Side-chain changes in a nanobody designed against an MbcA/ParS/Xre antitoxin

The target was an MbcA/ParS/Xre antitoxin family protein from Pseudomonadaceae.

Target sequence: MLLALLWDKAWPSQGKPKWISTRRVRALAKAVNQSAIEIFGNQKETERWLKAPNKALGGNSPASLCKTEDGAIQVRRVLHAVKW

Starting nanobody, numbered sequentially like the target: QVQLQESGGGLVQAGGSLRLSCAASGNTSSIVIMGWYRQAPGKERELVASIGLRGSTKYADSVKGRFTISRDNAKNTVYLQMNSLKPEDTAVYYCAAFDLRYSTGSGRNEGAYNYWGQGTQVTVSS

Folding the sequences together gives this model.
């Protein structure tokens, strides 16, 4: 009985540390920005596209999607399809 | 939203040349690929050439070395210079534009192009 109570404190419910997720999301967002610059040719037009609502992305802006790992992967996939 | 206006088609003898133009107007800021498709009678529409904003190009194998696509970004216009024309090049030529706001497909995929011109006839006689 007492050992079971001690187990609850030893194992926090969260999985991997938040900084690992943030680092990966930041890396994916940087890759998205670089890919878009290769397509548009300048940072200004890239940022305009990233910030605008996008129908191919369900009405979300690419920038808003890049705040999560899954969203950034989705945006990267869209950009890679253009490059064929 | 975006309108495509083609010009430059016509009748030409084999071995001759034509230059097609396609001007885009409207909300063009996210158009990242423009290109030319063609459709001969009884055949499926096929990619002829495409060009990206930074000038990268792709061509159908059947036109490589004879056709050149180019663009003038200031005028939002693409050109198709067609040299050494053959009777097999006879078709309706369509300008197409790929809008990154609406398309999730490849620039090689006809279905991914959002805007189409009405077409211009090119006829190459023997």
């Amino acid at each position: 009985m007492l050992l079971a109570l001690l187990w609850d404190k030893a194992w926090p419910s969260q999985g991997k540390p938040k900084w690992i997720s943030t680092r990966r999301v930041r890396a994916l967002a940087k890759a998205v920005n670089q890919s878009a610059i290769e397509i548009f040719g300048n940072q200004k037009e890239t940022e305009r596209w990233l910030k605008a609502p996008n129908k191919a992305l369900g009405g979300n802006s690419p920038a808003s999607l890049c705040k999560t790992e899954d969203g950034a992967i989705q945006v990267r996939r869209v950009l890679h399809a253009v490059k064929w | 939203q975006v309108q495509l206006q083609e010009s430059g088609g016509g009748l030409v003898q084999a071995g001759g040349s034509l230059r097609l133009s396609c001007a885009a107007s409207g909300n063009t800021s996210s158009i990242v690929i423009m290109g030319w498709y063609r459709q001969a009678p009884g055949k499926e529409r096929e990619l002829v050439a495409s060009i990206g904003l930074r000038g990268s190009t792709k061509y159908a194998d059947s036109v490589k070395g004879r056709f050149t696509i180019s663009r003038d970004n200031a005028k939002n216009t693409v050109y198709l210079q067609m040299n050494s024309l053959k009777p097999e090049d006879t078709a309706v030529y369509y300008c197409a534009a790929f809008d990154l706001r609406y398309s999730t497909g490849s620039g090689r995929n006809e279905g991914a192009y959002n805007y189409w011109g009405q077409g211009t006839q090119v006829t190459v006689s023997s």

All structures and effects described here were computed, and none was measured.

The first trial made the mutation R101N in the binder's CDR3, where the arginine formed backbone-to-backbone hydrogen bonds with target loop residues K55 and A56. Compared with the starting design, the variant showed a large gain in predicted affinity. The asparagine kept those bonds, added another to the backbone of target K55, and both lay against and hydrogen-bonded to target N54. Its short amide probably suited this polar loop. The variant became the running best.

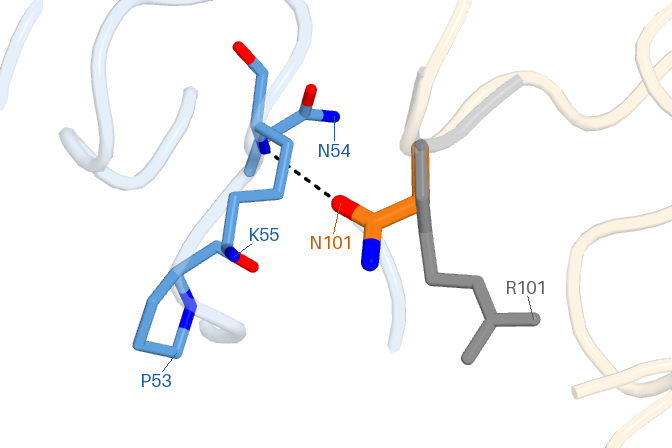
R101N beside target P53, N54 and K55, with the old side chain in gray, the new one in orange and target residues in blue. Dashes in these pictures mark polar contacts in a single prediction; the text follows the consensus of the predictions, so the two can differ.

Trial 2 combined V32H in CDR1 with G105V in CDR3. The valine rested on target I39 and F40, while the glycine only grazed target A81 and V82. Computationally, the variant bound very unfavorably compared with the running best, and no reliable pose emerged. A polar ring may have fitted the hydrophobic patch poorly, or valine may have restricted the CDR3 backbone. Both mutations were dropped.

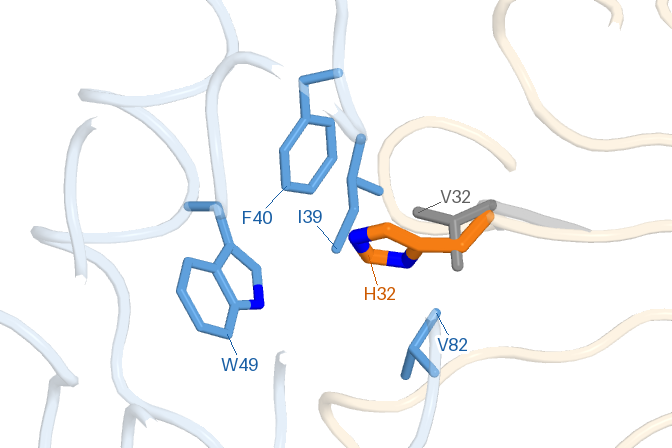
V32H, laid onto the earlier design's pose, with target I39, F40, W49 and V82.

Trial 3 tested L53D in CDR2, where the leucine lay against target F40. Predicted affinity was greatly reduced, and the binder could not be placed with confidence. Aspartate has a similar branched shape but carries a charge, which would probably be costly to bury against a phenyl ring. Leucine was kept.

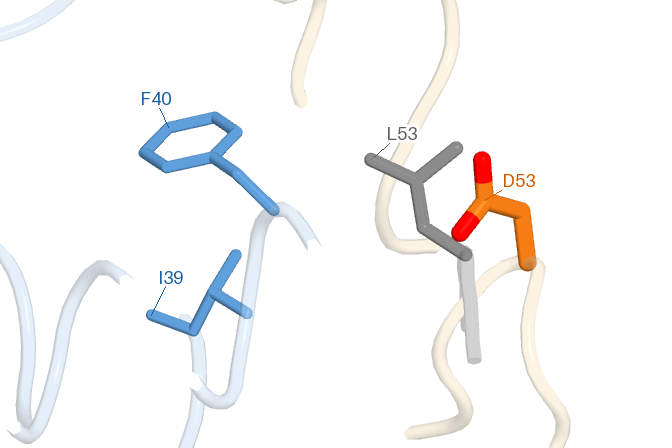
L53D with target I39 and F40.

Trial 4 paired L53V with Y102V, replacing the leucine on target F40 and a CDR3 tyrosine that leaned on target K55. Modelled recognition of the target was poorer. Both valines made only glancing contacts, and binder N101 lost its extra bond to the target K55 backbone. The shorter side chains probably lacked reach, although their separate costs were unknown. Neither was retained.

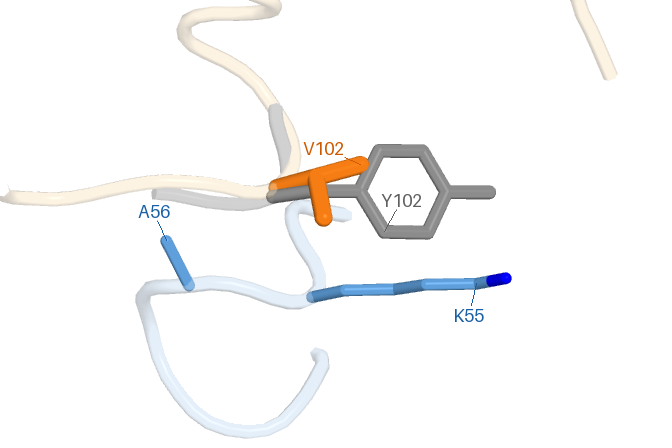
Y102V with target K55 and A56.

Trial 5 introduced I33T in CDR1 and T104I in CDR3. The isoleucine contacted target V82 and W84, and the threonine contacted target A56 and V78. According to the prediction, the variant bound far worse than the running best, with no dependable pose. Lost hydrophobic surface at position 33 or a lost hydroxyl at 104 could have been responsible. The pair was discarded.

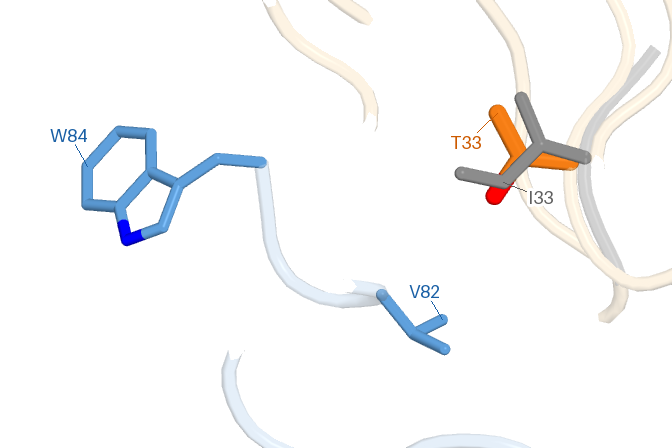
I33T with target V82 and W84.

Trial 6 made S29H in CDR1 and G52L in CDR2. The serine brushed target F40, and the glycine had no consistent contact. In comparison to the running best, the variant showed a gain in predicted affinity. The histidine lay against target R48 and hydrogen-bonded to it, while the leucine just reached target W84. Binder N101 traded its extra bond to the target K55 backbone for one to target W49. The larger side chains plausibly widened the interface, and both were carried forward.

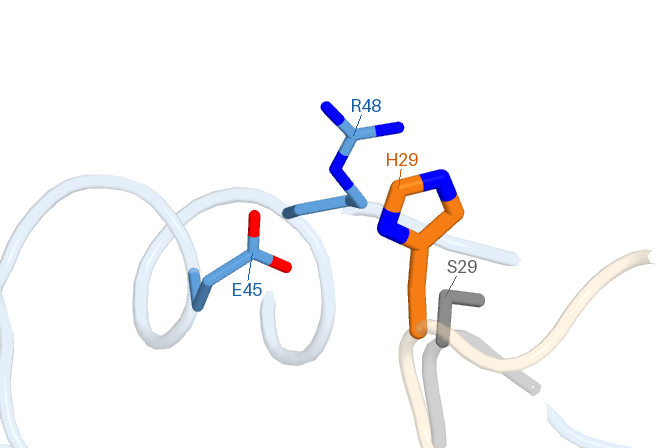
S29H with target E45 and R48.

Trial 7 combined N101G and R108G in CDR3. The asparagine bonded to target W49 and N54 and to the backbone of K55 and A56, while the arginine rested on target W84. Computationally, the variant bound much less favorably than the running best. G101 kept only the backbone bond to target K55, and G108 scarcely reached W84. Nearby, binder F98 lost its contact with target V82, and binder L100 its backbone bond to target N54. Two glycines probably loosened the loop as well as removing contacts. Both were rejected.

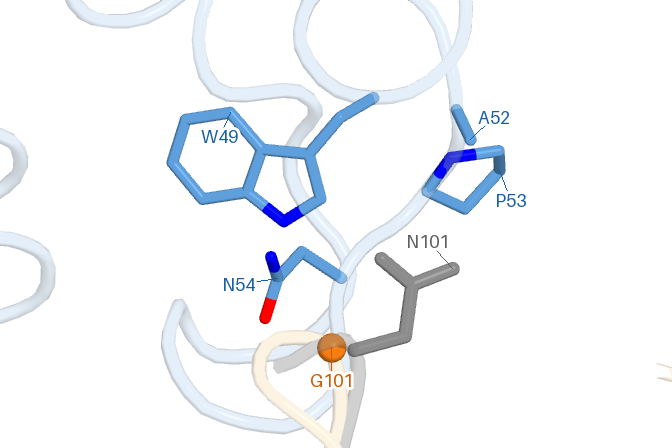
N101G with target W49, A52, P53 and N54.

Trial 8 tested F98L/Y102R, changing the CDR3 rings that touched target V82 and K55, respectively. Predicted affinity improved. The contacts did not readily explain this: L98 had no lasting contact, R102 brought a positive charge near the positive target K55, and binder N101 drew away from target N54. Binder L100 did gain contact with target V78, so the loop may have settled differently. This variant became the running best.

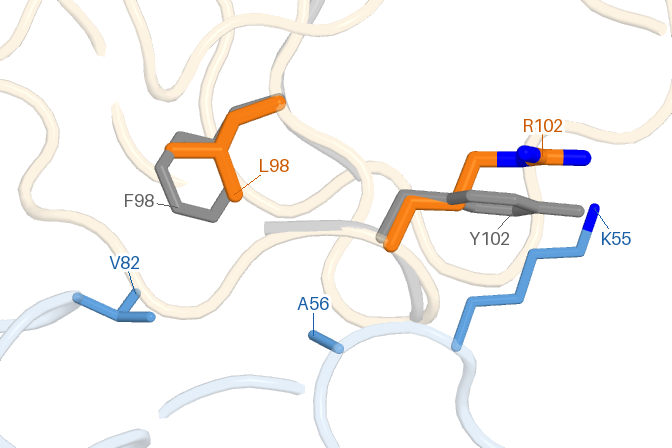
Y102R and F98L with target K55, A56 and V82.

Trial 9 made L53A, again replacing the binder leucine on target F40. Modelled recognition was much poorer. The alanine lost F40 and only skimmed target I39, and added contacts from binder R54 and N101 did not compensate. Together with the aspartate and valine variants, this suggested that the position needed both hydrophobicity and length. Leucine stayed.

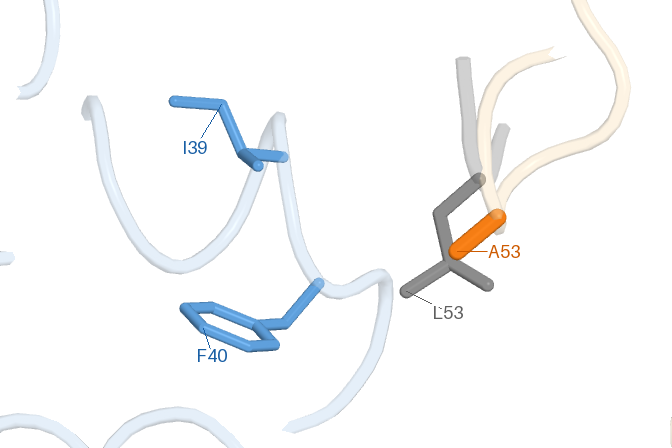
L53A with target I39 and F40.

Trial 10 tested R54G in CDR2. The arginine hydrogen-bonded to the backbone of target E38 and lay along target I39 and G41, at the end of a helix. The variant was predicted to bind far worse than the running best. Glycine retained only a faint contact with I39. Helix ends of this kind expose backbone carbonyls, which the arginine was probably well placed to cap. The mutation was dropped.

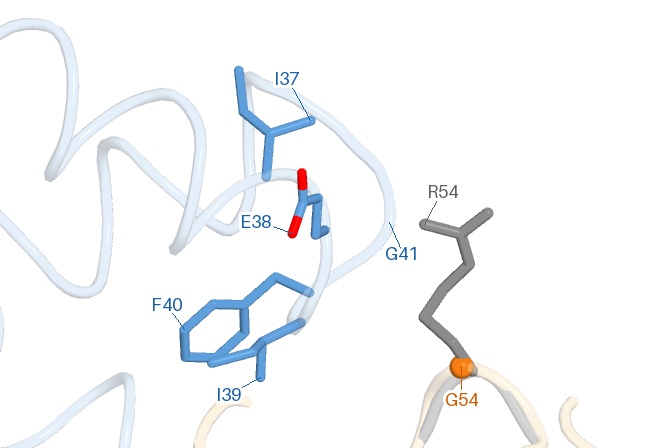
R54G with target residues I37 to G41.

Trial 11 joined R54N to G105K, replacing the same arginine at target E38, I39 and G41 and a glycine that brushed target A81. Relative to the running best, the variant showed a large loss of predicted affinity. The asparagine only grazed E38 and I39, and the lysine added no firm contact. Asparagine can donate hydrogen bonds but was probably too short here, although G105K may have shared the blame. Neither was kept.

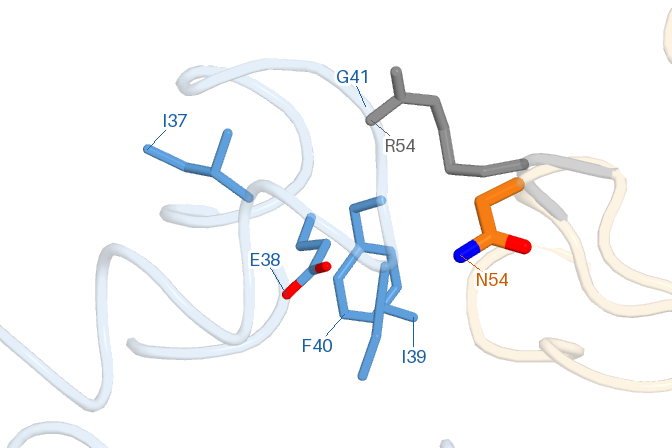
R54N with target residues I37 to G41.

Trial 12 combined S50G in CDR2 with N101R, which restored the starting residue. The serine lightly touched target W84, and the asparagine bonded to target W49 and the K55 backbone. Computationally, the variant bound favorably compared with the running best. R101 gave up the W49 bond, kept the backbone bond and lay against target A52. G50 remained peripheral, but binder I33 and L52 now pressed on target W84, and binder T104 bonded to the backbone of target V78. Removing the serine may have let W84 settle closer. Since asparagine had been favored in the first trial, either the preference at 101 depended on its surroundings or S50G outweighed a cost. Both mutations were carried forward.

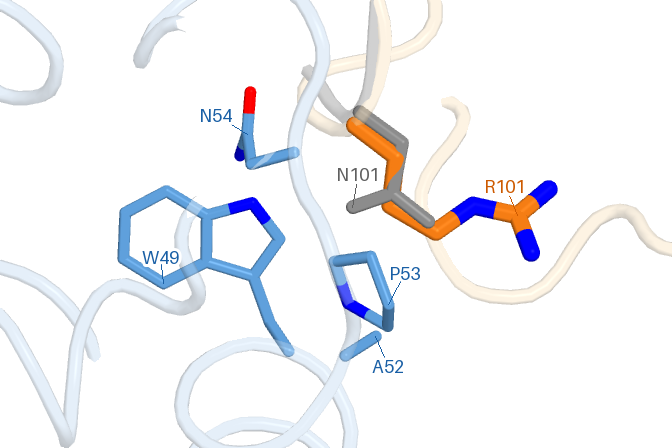
N101R with target W49, A52, P53 and N54.

Trial 13 applied R54G to this new running best, in which the arginine still bonded to the target E38 backbone and touched I39 and G41. Predicted affinity fell sharply. Beyond those local contacts, binder T104 and S106 lost bonds to the backbone of target V78 and K83. The arginine therefore seemed to steady the whole pose, and it was retained.

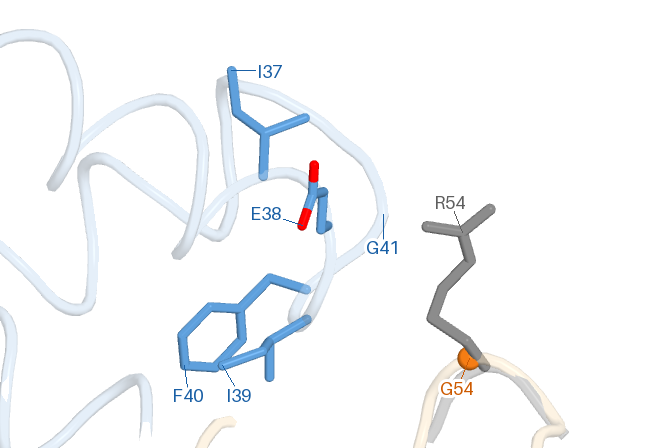
R54G with target residues I37 to G41.

Trial 14 made T104L/S106N in CDR3. The threonine bonded to the target V78 backbone and touched V78 and A81. The serine touched target K83, bonded to its backbone, and paired through its own backbone with target A81. Modelled recognition was poorer. L104 kept only the contact with V78, and N106 only the pairing with A81. Small hydroxyl side chains probably fitted this stretch of target backbone better, though the two effects were not separated. Both mutations were dropped.

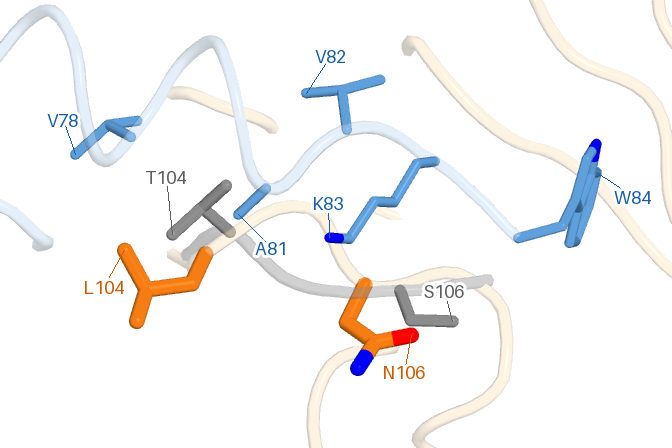
T104L and S106N with target V78, A81, V82, K83 and W84.

Trial 15 paired R54K with G105N. The arginine held target E38, I39 and G41, and the glycine lay loosely beside target A81, V82 and K83. According to the prediction, the variant bound far worse than the running best. Lysine missed the bond to E38, and CDR3 gained contacts with target A56 while losing bonds to V78 and A81. Positive charge alone seemed unable to replace the flat guanidinium group, but G105N could also have disturbed the loop. Neither was adopted.

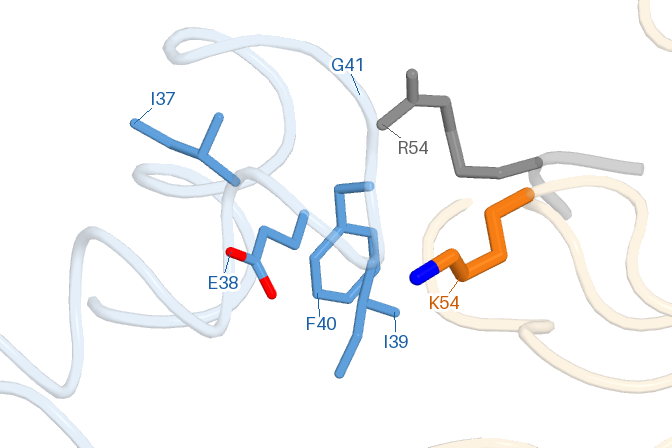
R54K with target residues I37 to G41.

Trial 16 introduced L100Y/R101F in CDR3. The leucine sat among target F40, W49, V78 and V82, with backbone bonds to W49 and N54. The arginine touched target A52 and paired with the K55 backbone. The variant showed a large loss of predicted affinity and yielded no trustworthy pose. Tyrosine may have overfilled the leucine's pocket, or phenylalanine may have suited the polar loop poorly. Both were discarded.

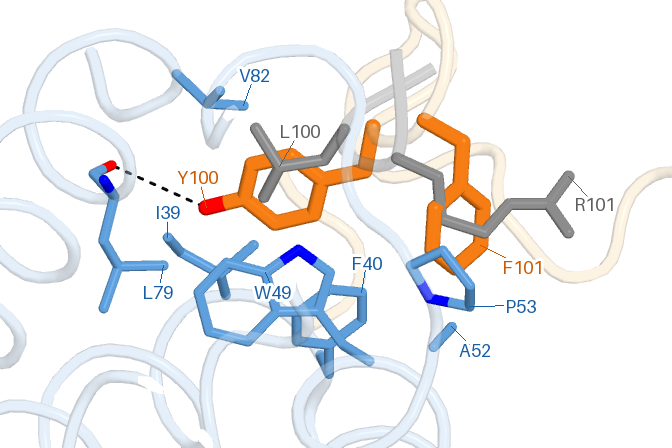
L100Y and R101F with target I39, F40, W49, A52, P53, L79 and V82.

The best design overall came from trial 12 and carried S29H/S50G/G52L/F98L/Y102R, with arginine back at 101. It was predicted to bind far better than the starting design, through a confidently modelled interface in which binder H29 touched target R48 and hydrogen-bonded to E45.

Final nanobody: QVQLQESGGGLVQAGGSLRLSCAASGNTHSIVIMGWYRQAPGKERELVAGILLRGSTKYADSVKGRFTISRDNAKNTVYLQMNSLKPEDTAVYYCAALDLRRSTGSGRNEGAYNYWGQGTQVTVSS

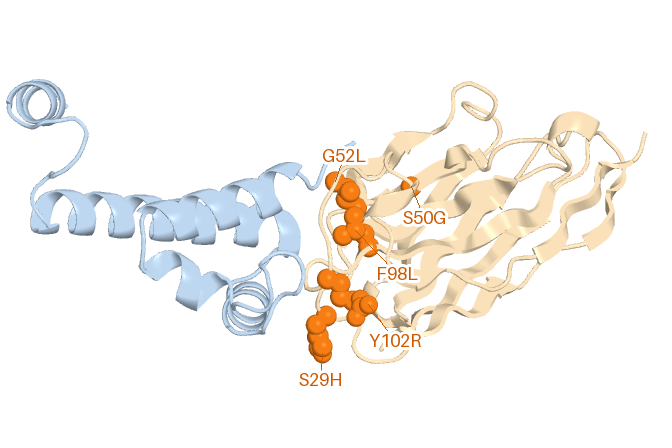
The final complex, with the target in pale blue, the binder in pale orange and side chains that differ from the start as orange spheres.

The predictions favored a hydrophobic center of medium-sized aliphatic side chains: binder L100 among target F40, W49, V78 and V82, L53 on F40, V32 on I39, F40 and V82, and I33 on V82 and W84. Binder L52, K58 and R108 also covered target W84. Around this center, they favored bonds to the target's backbone, from arginine at 54 to E38, from small hydroxyl residues at 104 and 106 to V78 and K83, and from the main chain at 101, 106 and 107 to K55, A81 and K83. Position 101 accommodated asparagine or arginine, and histidine at 29 extended the interface to target E45 and R48.

The clearest changes to avoid, each tested alone, were shrinking or charging binder L53 and removing the side chain of R54. Paired mutations also argued, less directly, against other residues at 54, polar residues at 32 or 33, aromatic rings at 100 and 101, glycines at 101 and 108, and larger side chains at 104 to 106.